Student: A phenylalanine near the end of the target, a DUF7320 domain-containing protein from Muldoonvirus, offers an aromatic ring amid largely polar strands. Both chains are numbered sequentially, with no antibody scheme.

Target: MITDKSFTIEEFAQKSNQLIQEVVKRMNERNERVTIQVERTGFAQYDIIAQEQGFTYGVTISRQKDGRVTTNRFYGA

Starting nanobody: QVQLQESGGGLVQAGGSLRLSCAASGHSISDLSMGWFRQAPGKEREFVGAIRARRGFISYADSVKDRFTISRDNAKNTVYLEMNNLKPEDTAVYYCAASKNPRRFVYNPEDADYWGQGTQVTVSS

Modelled complex:
Amino acid sequence: MITDKSFTIEEFAQKSNQLIQEVVKRMNERNERVTIQVERTGFAQYDIIAQEQGFTYGVTISRQKDGRVTTNRFYGA
Amino acid sequence: QVQLQESGGGLVQAGGSLRLSCAASGHSISDLSMGWFRQAPGKEREFVGAIRARRGFISYADSVKDRFTISRDNAKNTVYLEMNNLKPEDTAVYYCAASKNPRRFVYNPEDADYWGQGTQVTVSS
């Protein structure tokens, strides 16, 4: 997913908090027993990582060079 | 010093398949976050997919999800991009990219520390 709006660095700090809360809520709605970690992986990038037994997945929230905000789903073991 | 070398590009008919390789040297790919990008004439480099270091989490651009598969072979120090059901709009130079930061996906060109030379993929109707 990618936003139409371009965010400044300051605006991204506020927007990322909102998005993190929304992602965590959706993960808990799917499985209330999931283990969720939030990790800042760069200046304008966060991972929300969910762990179920034998299955790990997540969402990366990042600000692009042009200021648009993206979310990317990822999967793994 | 990390060096990346793409191979496997070529001409393929629409609906066909092709597998690209990105061989790394100077560093173990198990500790590199790697990504695939593509660039069509007159356009900016576009994210295709990424594999993160170590545990190997994988992410795809929406436009290629379910058609493209990323994998790696640590013994050969090589990452692969398997492209299926190819379309003319997949025509581009494909680049592999890498970052030494194992906790970060290479989603954007500025996330990469190293780039390969690129390999041409041409999909004809």

How do they meet?

Tutor: Every structure and binding outcome here is computed, not measured. That ring, target F74, touches binder F57 and S59 in CDR2 and F105 in CDR3. All mutations are in the binder, each design being compared with the baseline, the best so far.

Student: What about F105V/Y107T? F105 rests on target F74, while Y107 lies against target T60 and N72 and hydrogen-bonds to T60.

Tutor: The calculation disfavors it, and no reliable pose emerges. Two short side chains probably cannot cover what the rings did.

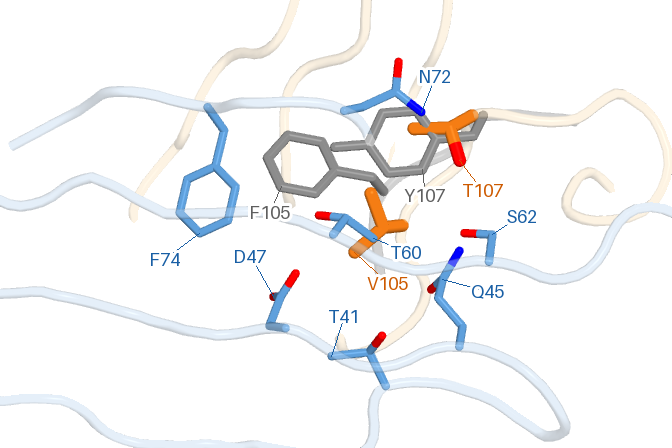
F105V/Y107T near target T60, N72 and F74, with old side chains gray, new ones orange and target residues blue. Only one of the repeated predictions is pictured each time, with dashes for its possible hydrogen bonds; the text counts only contacts that most of the models share.

Student: And R55N/D111G? R55 in CDR2 grazes target Q51 and T56; D111 in CDR3 has no lasting contact.

Tutor: This design is less likely to bind, by the model. Neither new residue holds the target, though binder F105 gains a backbone hydrogen bond to target Q45. The contacts don't explain the decline.

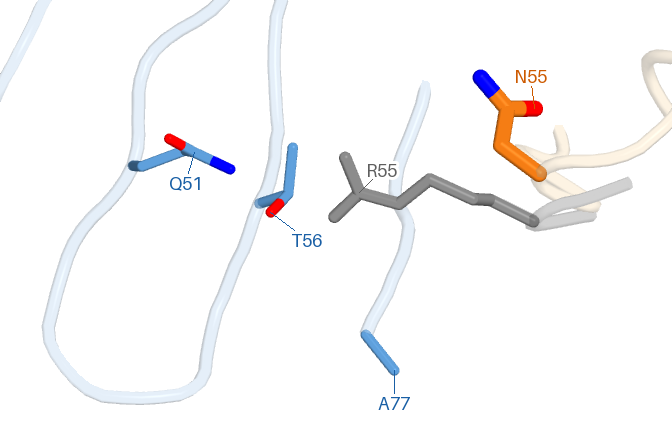
R55N with target Q51, T56 and A77.

Student: S59 hydrogen-bonds to the backbone of target R73 and touches F74. What does S59N do?

Tutor: It is strongly disfavored, leaving no dependable pose. Asparagine can also hydrogen-bond, but may be too large this close to the target's backbone.

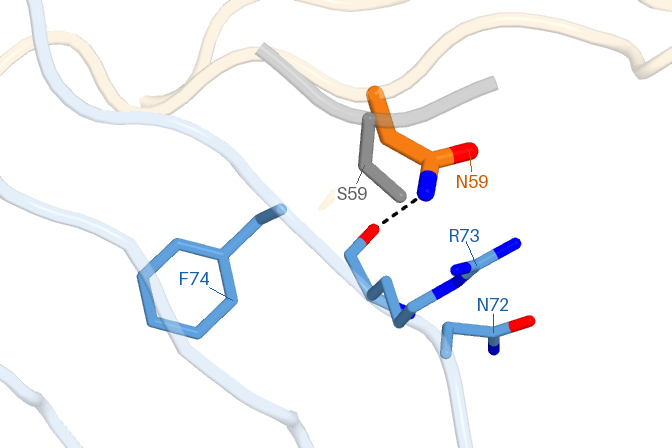
S59N with target N72, R73 and F74.

Student: Next is I58T/E110D. I58 in CDR2 pairs backbones with target Y75, and E110 in CDR3 leans on target K65.

Tutor: The calculation has no real preference, so the baseline stays. Both contacts survive, plausibly because backbone pairing needs no particular side chain and aspartate resembles glutamate.

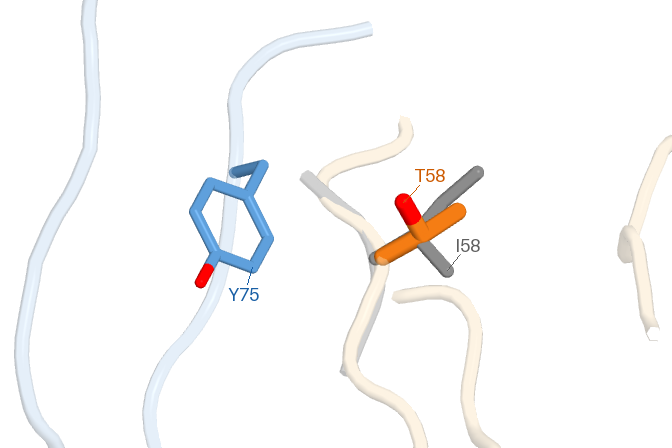
I58T with target Y75.

Student: How about G56P/F57M in CDR2? G56 has no stable contact; F57 touches target T56, F74 and G76.

Tutor: The calculation favors the pair, making it the baseline. P56 forms a backbone hydrogen bond with target A77, which binder I58 now touches too. M57 meets target I49, T56, F74 and Y75. Proline may steady the loop while flexible methionine fits the surface, but their shares can't be separated.

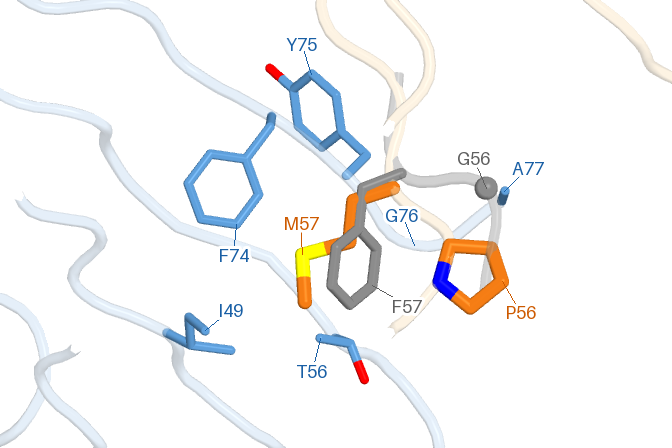
G56P/F57M with target I49, T56, F74, Y75 and A77.

Student: What of Y107P, replacing the tyrosine on target T60 and N72?

Tutor: Binding becomes much less likely, by the model, with no convincing pose. Proline has neither the aromatic ring nor the hydroxyl, and may also distort CDR3.

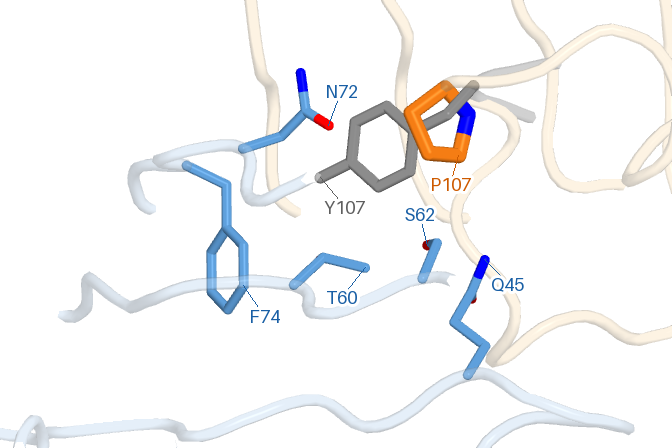
Y107P with target T60, N72 and F74.

Student: And R104K/F105P? R104 in CDR3 brushes target T41, G42 and Q45, while F105 sits on target D47 and F74.

Tutor: It is heavily disfavored, and the pose is uncertain. Lysine keeps the charge, so I suspect the lost ring and constrained backbone at 105, though neither mutation is isolated.

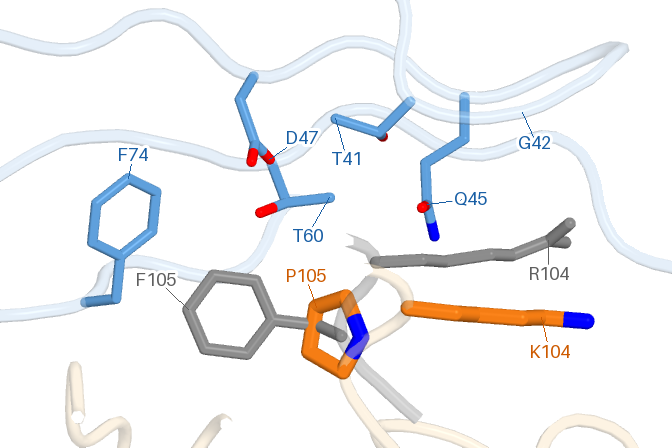
R104K/F105P with target Q45, D47 and F74.

Student: Consider R104L/E110V. R104 has only that light contact, and E110 now hydrogen-bonds to the backbone of target K65.

Tutor: It is about as likely to bind as the baseline, by the model, and isn't kept. L104 settles against target Q45; V110 touches target K65 without the bond. A small gain may offset a small loss.

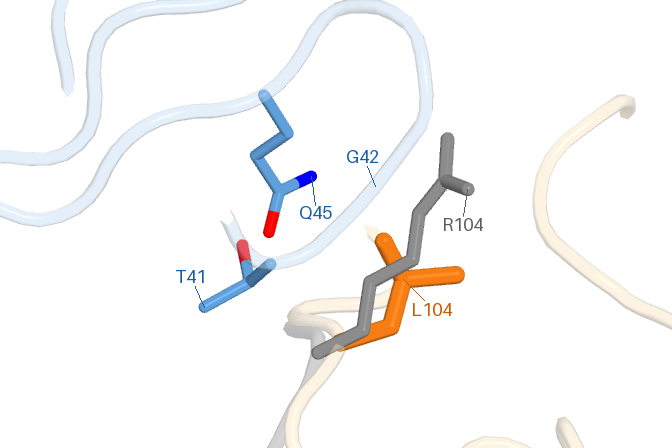
R104L with target T41, G42 and Q45.

Student: What happens with Y107H/N108D? Y107 bonds to target T60, and its neighbor N108 to target Q64.

Tutor: The calculation disfavors it. H107 still covers target T60 and N72 but loses the hydrogen bond. D108 keeps its bond and presses against Q64, and binder D62 gains a salt bridge with target R73. Histidine's shorter reach may outweigh those gains.

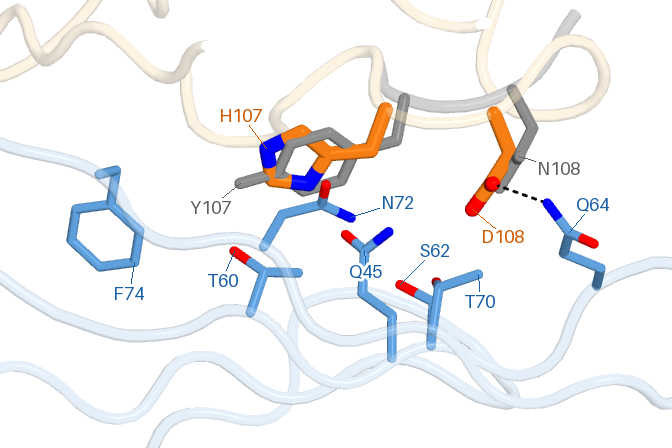
Y107H/N108D with target T60, Q64 and N72.

Student: And S59Y/R104S? The serine sits against target R73 and F74, the arginine loosely by target T41, G42 and Q45.

Tutor: By the model, this design is far less likely to bind and has no trustworthy pose. Crowding at 59 would fit the asparagine result, although R104S may contribute.

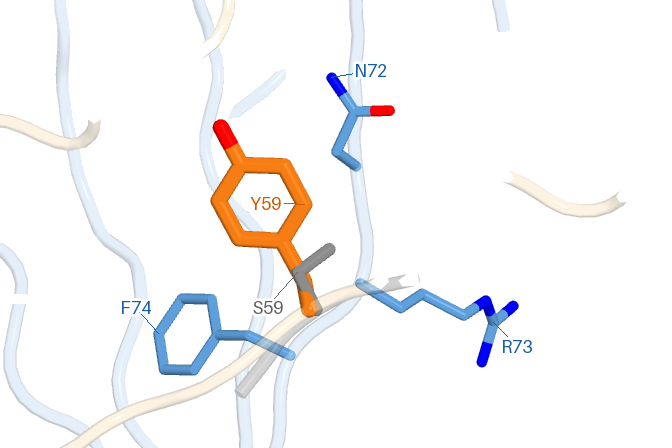
S59Y with target N72, R73 and F74.

Student: Then R52N/R104Y? R52 in CDR2 forms a salt bridge with target D47, and R104 skims target T41, G42 and Q45.

Tutor: This pair is strongly favored and becomes the baseline. N52 makes no persistent contact, but Y104 lies against all three residues. Binder R54 gains a salt bridge with target E39, and binder R55 touches and hydrogen-bonds to target T56. A flat ring plausibly suits the surface that glycine leaves open, though R52N may help by letting CDR2 resettle.

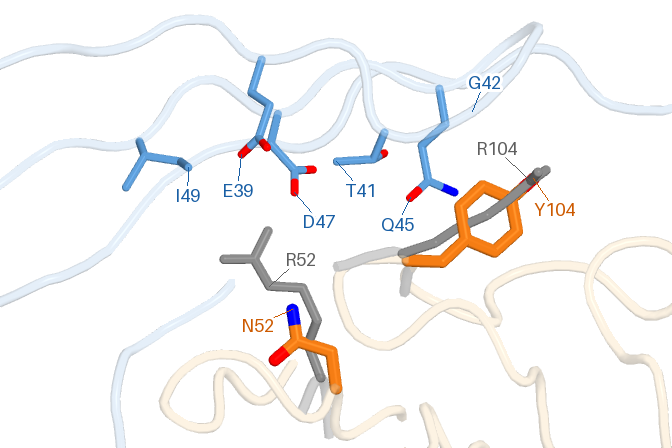
R52N/R104Y with target E39, T41, G42, Q45 and D47.

Student: N108 touches and hydrogen-bonds to target Q64. How does N108H fare?

Tutor: It is more likely to bind, by the model, and is carried forward. H108 bonds to target S62 instead and rests against target Q64 and T70. Its ring seems to add surface while remaining polar enough for this patch.

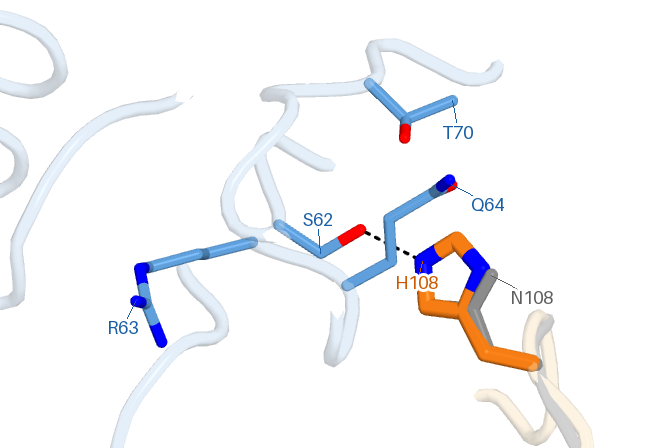
N108H with target S62, Q64 and T70.

Student: What about E110Y? The glutamate lies along target K65 and bonds to its backbone.

Tutor: The calculation disfavors it sharply. Y110 bonds to the backbone of target R63 and touches target Q64 and K65, so the contacts alone don't explain it. Bulk may be the trouble more than lost charge, since valine was tolerated alongside R104L.

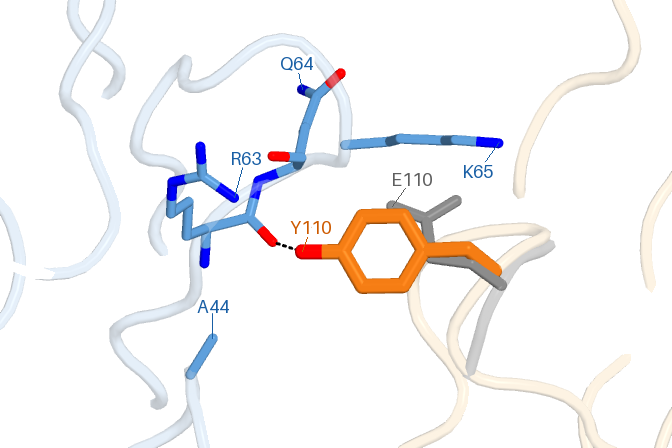
E110Y with target R63, Q64 and K65.

Student: And Y104L/Y107F? Y104 covers target T41, G42 and Q45; Y107 covers target T60 and N72, bonding to T60.

Tutor: It is much less likely to bind, by the model, and no pose is credible. Leucine covers less, and phenylalanine lacks the hydroxyl that presumably bonds to T60. Either could be responsible.

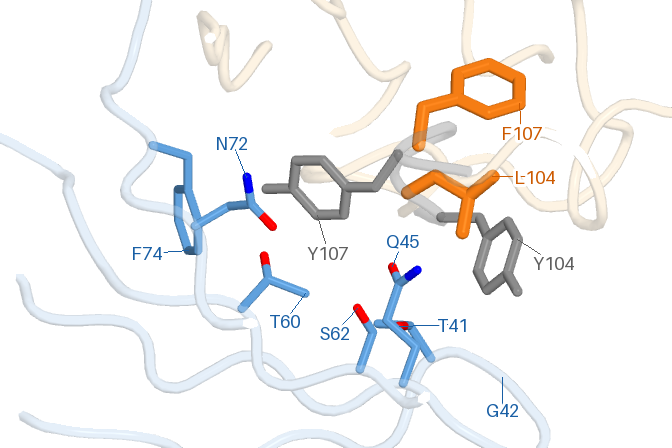
Y104L/Y107F laid onto the baseline's pose, with target T41, G42, Q45, T60 and N72.

Student: How about M57F/R103N? M57 touches target T56, F74 and Y75, and R103 in CDR3 now forms a salt bridge with target E39.

Tutor: The calculation disfavors this design. F57 trades target Y75 for G76, and N103 only grazes target T41 and D47. Losing the charge pair is a plausible cost, as is the altered fit at 57.

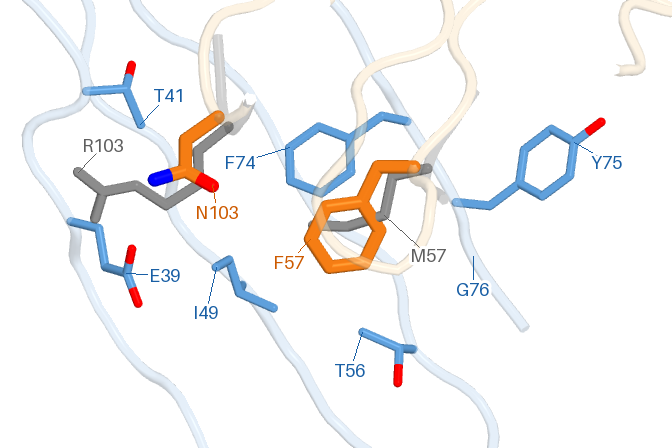
M57F/R103N with target E39, T56, F74, Y75 and G76.

Student: And I58T/F105M? I58 pairs backbones with target Y75 and touches A77. F105 lies on target D47 and F74, with a backbone bond to Q45.

Tutor: It is strongly disfavored. Those backbone bonds persist, but the packing at both positions disappears. Binder R55 also loses its bond to target T56, and binder H108 its contacts with target S62 and T70. The earlier tolerance of I58T points toward F105M, but that was before I58 reached A77.

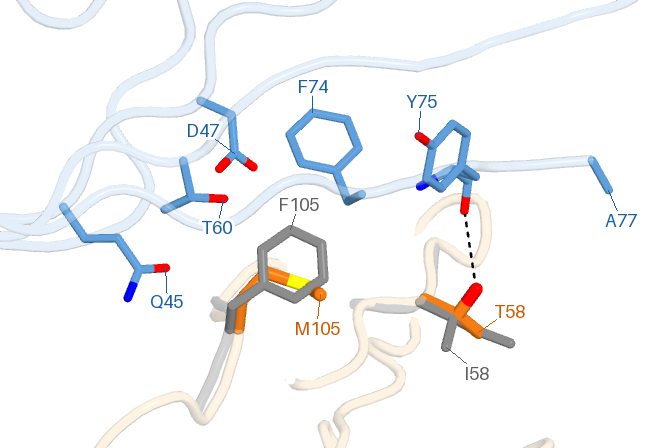
I58T/F105M with target D47, F74, Y75 and A77.

Student: Which design comes out best?

Tutor: The one carrying R52N/G56P/F57M/R104Y/N108H. The calculation favors it greatly over the start, with a confidently predicted interface.

Final nanobody: QVQLQESGGGLVQAGGSLRLSCAASGHSISDLSMGWFRQAPGKEREFVGAINARRPMISYADSVKDRFTISRDNAKNTVYLEMNNLKPEDTAVYYCAASKNPRYFVYHPEDADYWGQGTQVTVSS

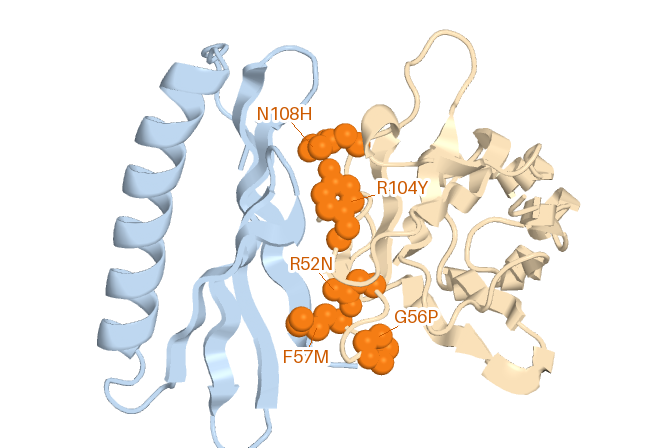
The whole final complex, target pale blue and binder pale orange, with side chains that differ from the start as orange spheres.

Student: So what does this target want from a binder?

Tutor: The predictions favor CDR2 running along target R73 to A77, held by backbone bonds from binder P56 and I58, with methionine at 57 and a small serine at 59. In CDR3 they favor a row of rings: Y104 over target T41, G42 and Q45, F105 on target D47 and F74, Y107 bonding to target T60, and H108 reaching target S62 and T70. Binder R54 and R103 complement target E39, while the salt bridge to target D47 appears dispensable.

They argue against enlarging binder position 59, putting tyrosine at 110, or replacing F105 or Y107. Many of these mutations came in pairs, so the clearest single-position evidence is for serine over asparagine at 59, tyrosine over proline at 107, histidine over asparagine at 108, and glutamate over tyrosine at 110.